# A nanobody against a Paraburkholderia methyltransferase family protein

The surface this nanobody covers on its target, a methyltransferase family protein from Paraburkholderia, takes in one face of a helix, the loop that follows it and the neighbouring strands. All structures here are models, and every outcome is a prediction drawn from a modelled interface, with nothing measured.

Target sequence: MSTDKHWEKWGKTSPYYGVVSWPEFKEPELSTDAKQQFFEGGELYVSGMFNAIHRHLNPEFRADWAADFGCGVGRLIMPLSRRVKSAVGIDVSPSMLEEAARNVTREGIRNVEFVLSNDALTDLHGMFDLINSYIVFQHIPVERGMKLAEALLSHLSPGGIAVLHFTYDCNATRLTHTISWTRDHFAPAHWLANLARGRPMLEPTMQMNAYNVNRLLGLFRRCGIEKLHAEFTDHGAHGIQFFLLKAGAAQ

Starting nanobody: EVQLVESGGGTVQPGGSLRLSCEVSGTGFIILRVGWDRQAPGKQRELVATIYKNGLTSYADSVKGRFAISRDKDKNTVYLEMNNLKPEDTAVYYCDVIYLSDDKKRSPLSWGQGTQVTVSS

In silico complex, binder last:
Amino acid sequence: MSTDKHWEKWGKTSPYYGVVSWPEFKEPELSTDAKQQFFEGGELYVSGMFNAIHRHLNPEFRADWAADFGCGVGRLIMPLSRRVKSAVGIDVSPSMLEEAARNVTREGIRNVEFVLSNDALTDLHGMFDLINSYIVFQHIPVERGMKLAEALLSHLSPGGIAVLHFTYDCNATRLTHTISWTRDHFAPAHWLANLARGRPMLEPTMQMNAYNVNRLLGLFRRCGIEKLHAEFTDHGAHGIQFFLLKAGAAQ
Amino acid sequence: EVQLVESGGGTVQPGGSLRLSCEVSGTGFIILRVGWDRQAPGKQRELVATIYKNGLTSYADSVKGRFAISRDKDKNTVYLEMNNLKPEDTAVYYCDVIYLSDDKKRSPLSWGQGTQVTVSS
């Protein structure tokens, strides 16, 4: 099953679990408290992101136009919208975008647009001062993800900042990788493996993709990134978050 | 330059229907999002319906099932069909727009001047 089919299936059945893999978010219908906790985490992320930008890259940074790649149900786009003039949520799942649209209307948010992602981001238009993607690229096959990252960075304005998260090591062994390859390429085996583990027979496989940091650095330099700040993250996989400052226009 | 013109407001009895129009005119733009807001005297402005360029629509709980937002593909006109109107729907209705200009810059949120809807008992 392709990555896009996996995320659309989560969007239809458990949209909040597909974004955050905690047990309390696996239910098709979340409690009010669980939804509040989920969205409060988004507020904390966005505050921390701006604080890190101000501390490490540009203490006077302000953004007018922002994009969130892999926006899901709008967890990060909503707090972003309160700090910018306009924001764009990008996702491959129509069902995730439908839920995000309901969330922004419910909250009275007027400055958000949504774009369905394809491999070239052909429906994404304009330039952005801030581009964010958090816990998204680890679910995208590396060669596809490298192209998507390049396309995103081509939309970054001079002097703009991209905040992009990747996994650089998933602790997979060669044997574990071979077993996972067999399961993913033979769908009946995937069903039997889930049944033997007591999982739902059609539960989507969450794929984890590790990116080569040297390749990422090469990509960033080709796209005009002048300064970089990086922070390690740990969400069940070895993650790294890059804060990327694109060179300004000539003065 | 983009101009917004609302029309279709008026006075109706409870249970009646109205159709509001928001005509977005100008040269060299692409509509990215249109919303309908309303403001009753002494109350805060409320977003009631939204339509996005990709065709997604969404509604506030207060109007869900009674209001329908749509867009004419051949014109830059957005409609709000309001059915089963209630006295609490009395307000000035505004359309709001975000668009992409010729130089690929996104606009800030732009507002119309509003149209009055009155539901008299």

Residues are numbered sequentially along each chain, not by an antibody scheme. At the start, CDR2 lies against the target's helix (L97 to T105), CDR1 and the framework meet target R110, and CDR3 reaches toward target W65. Each step makes two substitutions in the incumbent, the best binder so far.

1. With T50Y/R106L applied, predicted binding to the target is greatly reduced. Binder T50 hydrogen-bonds to target T105, while binder R106 lies against target W65, V88 and F128, forms a salt bridge with E113 and bonds to the H125 backbone. The variant cannot be placed reliably, so its contacts are unknown. Tyrosine may be too bulky for the threonine's place, but either substitution could be responsible.

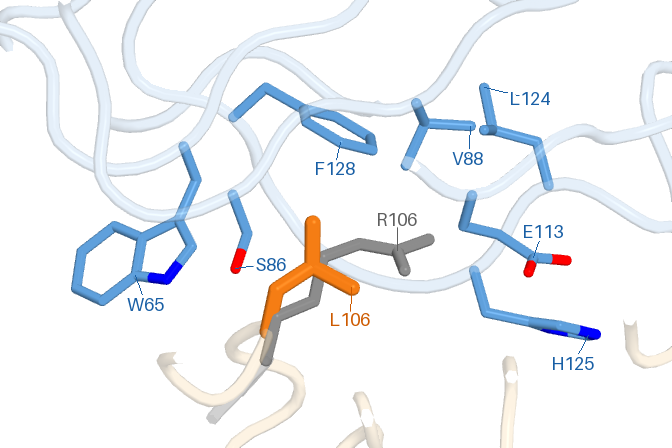
R106L near target W65, V88, E113 and H125, with the old side chain in gray, the new one in orange and target residues in blue. Throughout, dashed lines are the polar contacts of just the one model drawn; a bond that most other predictions lack is treated as absent in the text.

2. The I98L/R106P variant has increased predicted affinity relative to the incumbent. Binder L98 keeps the isoleucine's contact with target N111 and adds S86 and V112. P106 gives up the arginine's polar bonds and rests on target W65 and S86, and binder L100 now meets W65 too. Proline may steady CDR3 while offering the indole a nonpolar ring, though the credit cannot be divided. This variant becomes the incumbent.

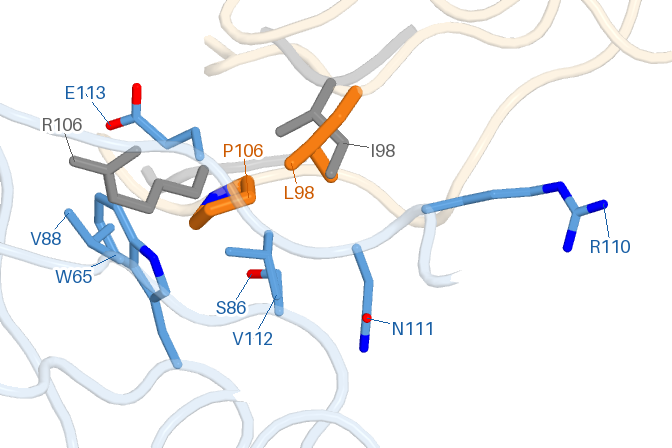
R106P and I98L beside target W65, S86, N111 and V112.

3. With the incumbent as the baseline, L56Y/D96Q lowers predicted affinity. Tyrosine meets the same target residues as leucine, L97 and E98, and binder Q96 lies against target R110, which the aspartate only grazed. The contacts do not explain the decline, though removing a negative charge near an arginine could contribute.

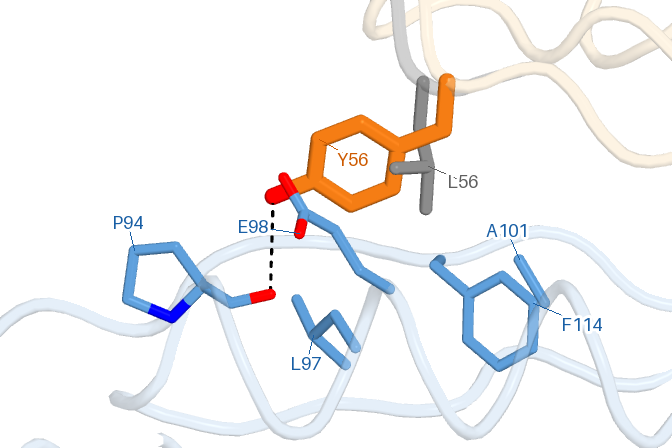
L56Y beside target L97 and E98.

4. If L32I/R33I is introduced, binding is expected to weaken sharply. Binder position 32 stays against target E113. I33 moves to target N111, V112 and E113, abandoning the arginine's contact with R110 and its hydrogen bond to that backbone, and binder L56 slips off target L97. An isoleucine side chain cannot donate a hydrogen bond, which plausibly accounts for part of the loss.

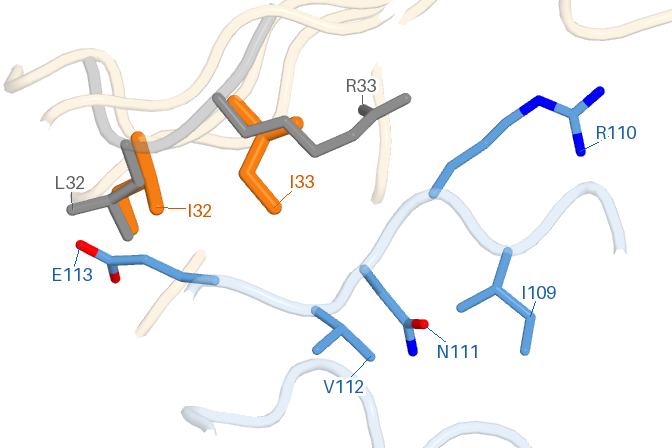
R33I and L32I along target R110 to E113.

5. By the model's reckoning, L56R/P106D is a much weaker binder than the incumbent. No dependable arrangement of the complex emerges. Both substitutions put a charge where a nonpolar side chain touched the target, L56 at target L97 and E98, and P106 at target W65 and S86. Shedding water from those charges may be costly.

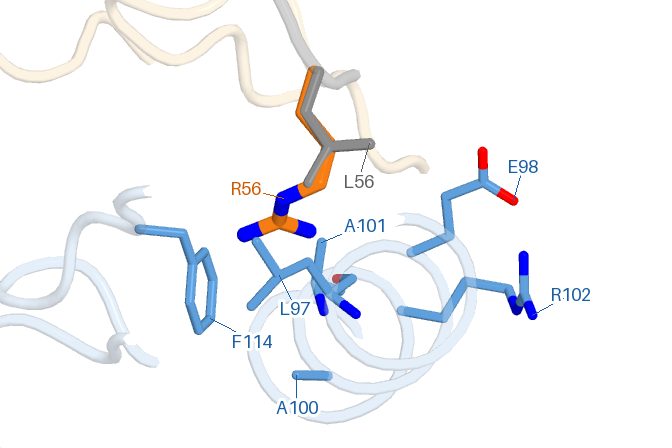
L56R, with the variant superimposed on the earlier design's pose, near target L97, E98 and A101.

6. Consider L56D/D96E. Relative to the incumbent, predicted affinity is greatly lowered. Again the binder's placement is uncertain. D96E only lengthens an acid at the fringe of target R110, whereas L56D would remove nonpolar cover from target L97 and set an acid beside E98. That makes L56D the likelier cause.

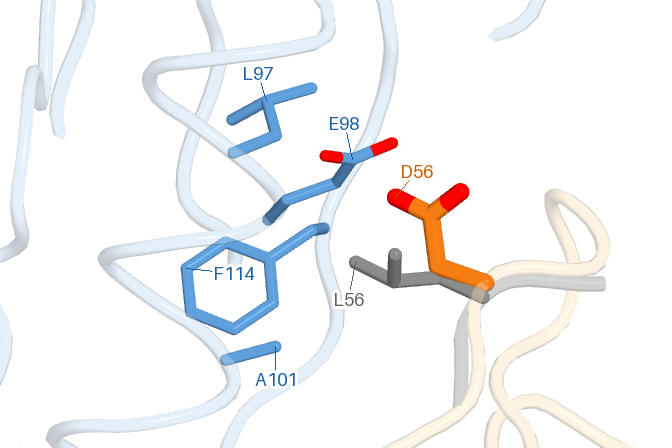
L56D near target L97 and E98.

7. With L56F/K105W applied, modelled binding is reduced. Phenylalanine keeps the leucine's contacts with target L97 and E98 and extends to P94. Binder K105 only brushed target W65, and the tryptophan does little more, skimming W65 and D129. The contacts offer no clear cause, but neither aromatic tried at position 56 has come with a gain.

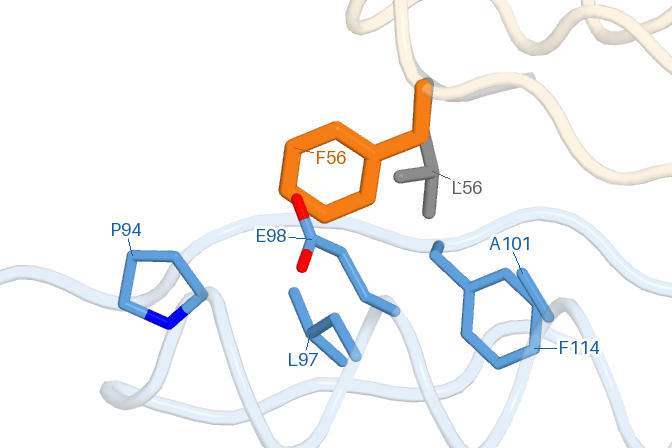
L56F beside target P94, L97 and E98.

8. The L32F/T50L variant has decreased predicted affinity relative to the incumbent. Binder F32 adds target W65 to its E113 contact, binder I30 reaches target H125, and binder R33 and K53 gain backbone hydrogen bonds with target E113. However, L50 cannot make the threonine's bond to target T105, and binder S58 loses its bond to the target's A101 backbone. The looser hold on the helix may outweigh the additions.

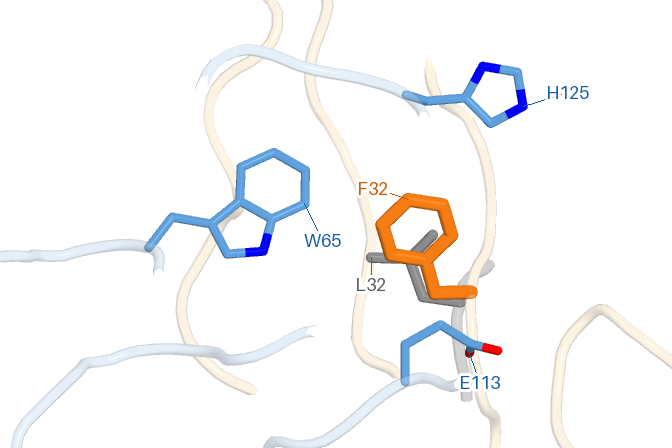
L32F near target W65, E113 and H125.

9. With the incumbent as the baseline, L32R/K104N leaves predicted affinity about level. Binder R32 keeps the contact with target E113, adding a salt bridge to it and a hydrogen bond to S86. N104 settles against target G126, which the lysine only grazed, while binder P106 loses target S86. The new polar bonds may merely repay the cost of leaving water. The incumbent stays.

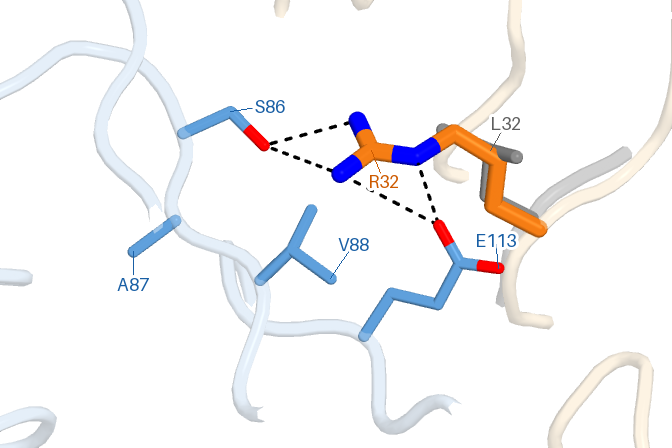
L32R beside target S86 and E113.

10. If S58A/L100R is introduced, binding is expected to improve. Alanine gives up the serine's hydrogen bonds to target A101 and T105 and sits against A101, R102 and T105, where a methyl group may fit the helix snugly. Binder position 100 moves from target W65 to H125, and binder K105 gains a salt bridge with target D64, despite nearing the like-charged K85. Neither substitution is tested alone, and both are carried forward in the new incumbent.

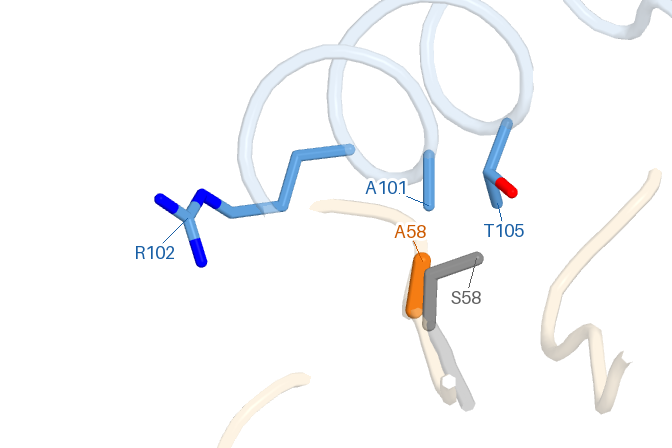
S58A against target A101, R102 and T105.

11. By the model's reckoning, R33G/R100Q is a weaker binder than the incumbent. Glycine makes no lasting contact where binder R33 held target R110, and Q100 only skims target H125. Binder Y52 also loses target E113, and K105 loses target D64. Binder D96 and L98 gain contacts with target R110 and V112 respectively, apparently too little to replace two long side chains.

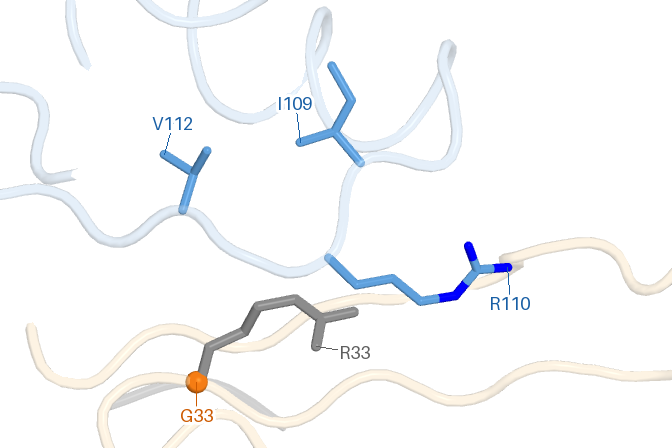
R33G near target I109, R110 and V112.

12. Consider R33Y/L56V. Relative to the incumbent, modelled affinity is lowered. Tyrosine still lies against target R110 but lacks the arginine's bond to its backbone. The shorter valine keeps target E98 but no longer reaches L97, and binder Y52 loses target E113. Each substitution sacrifices something, so both may contribute.

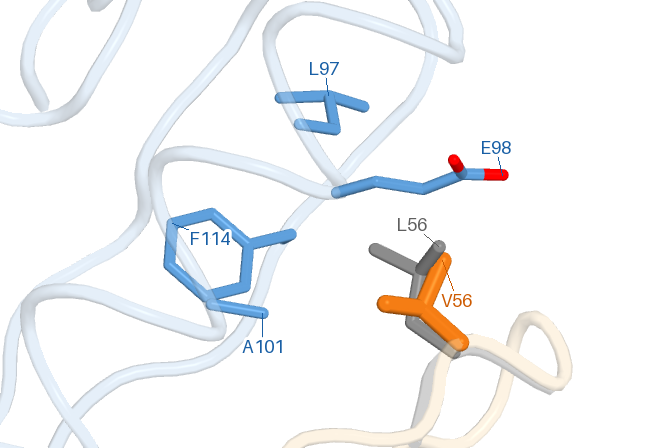
L56V near target L97 and E98.

13. With R33I/R100K applied, predicted binding is reduced. As in step 4, binder I33 leaves target R110 for N111 and V112. Lysine preserves the charge at position 100 but hardly reaches target H125, and binder A58 loses target R102. Although R33 sits near the like charge of target R110, its backbone hydrogen bond seems worth that price.

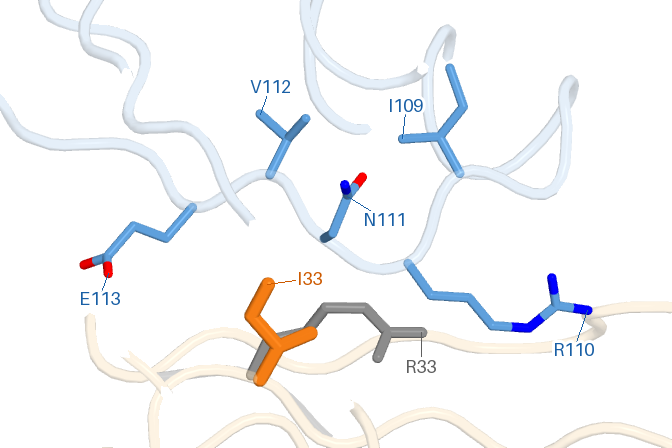
R33I along target R110, N111 and V112.

14. The Y52D/L98I variant has greatly decreased predicted affinity relative to the incumbent. Binder Y52 spans target A101, E113 and F114, bridging helix and strand, and aspartate holds none of them. Position 98 touches target N111 either way. Binder K53 gains a salt bridge with target E113, while K105 loses its bridge with D64. Removing the ring from a partly nonpolar site is probably the main cost.

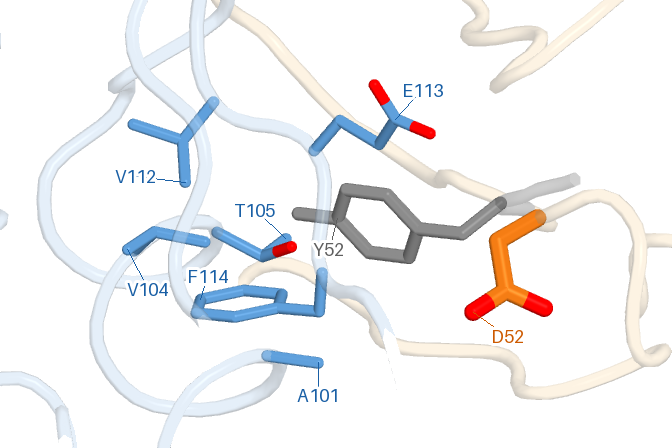
Y52D near target A101, E113 and F114.

15. With the incumbent as the baseline, R33D/Y52R lowers predicted affinity steeply. Binder D33 loses target R110 despite the opposite charge, and only grazes V112. R52 keeps target A101 and F114 and bonds to the V112 backbone, but drops E113. The whole binder shifts, and its K105 parts from target D64. Matching charges on paper seems a poor substitute for the original side chains' fit.

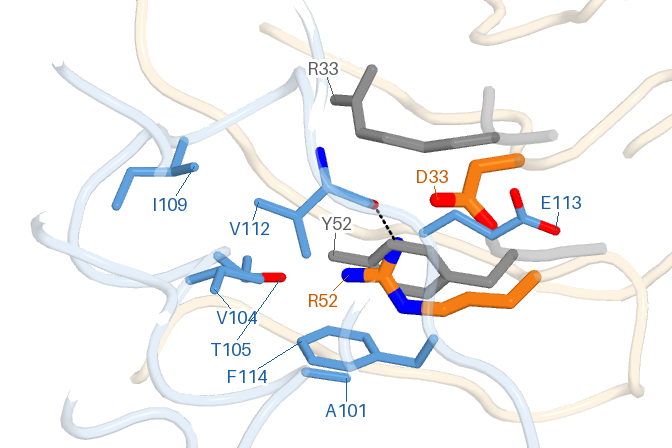
Y52R and R33D near target A101, V112, E113 and F114.

16. If L56I/K105S is introduced, binding is expected to stay about the same. Isoleucine, as large and as nonpolar as leucine, keeps target L97 and E98. Serine only brushes target W65, losing the lysine's salt bridge with D64 but also its closeness to K85, and those effects may cancel. The incumbent stays.

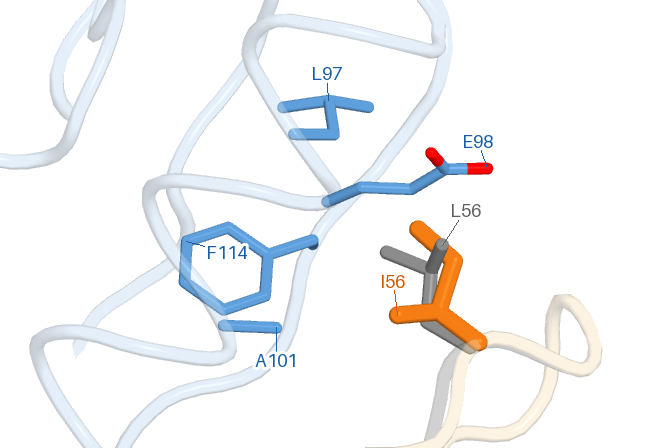
L56I beside target L97 and E98.

17. By the model's reckoning, A58E/D96S is a weaker binder than the incumbent. Glutamate keeps the alanine's contacts and adds a salt bridge with target R102, while S96 loses even the aspartate's light touch on target R110. Binder T50 no longer bonds to target T105, and binder K105 leaves target D64. The longer side chain at 58 may disturb the seating on the helix, though D96S could share the blame.

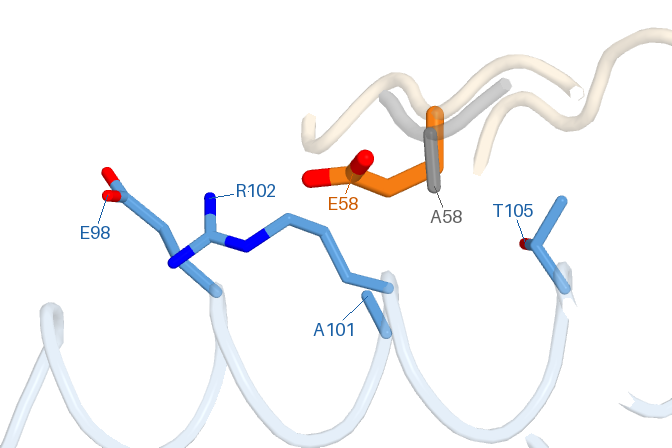
A58E beside target A101, R102 and T105.

The best design overall comes from step 10. It carries S58A/I98L/L100R/R106P, has a confidently modelled interface and is predicted to bind far better than the starting nanobody.

Final nanobody: EVQLVESGGGTVQPGGSLRLSCEVSGTGFIILRVGWDRQAPGKQRELVATIYKNGLTAYADSVKGRFAISRDKDKNTVYLEMNNLKPEDTAVYYCDVLYRSDDKKPSPLSWGQGTQVTVSS

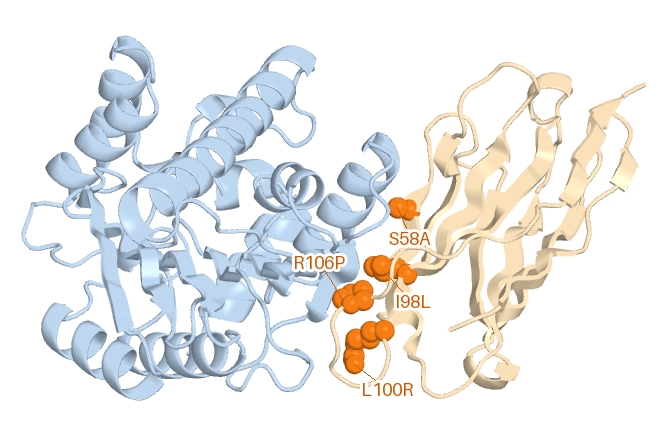
The whole final complex, with the target in pale blue, the binder in pale orange and the side chains that differ from the start as orange spheres.

Because substitutions come in pairs, preferences at single positions are inferences. On the target's helix, the predictions favor a close-fitting CDR2: an aromatic Y52 between target A101 and F114, leucine or isoleucine at 56 over target L97, a small hydrogen-bonding T50 at target T105, and a compact alanine at 58.

At target R110, they favor binder R33 bonded to the backbone, supported by the framework's D37 salt bridge and by L47, L109 and W111, none of which is varied here. Every variant that replaces R33 or D96 fares worse. In CDR3 they favor L98 at target N111, R100 at H125 and P106 at W65, while binder positions 32, 104 and 105 appear more tolerant.

The predictions argue against charges at binder positions 52, 56 and 106, aromatic or shortened side chains at 56, and extra bulk at 50. A new salt bridge is not in itself a sign of better predicted binding, particularly when a contact with the target's helix or R110 loop is lost alongside it.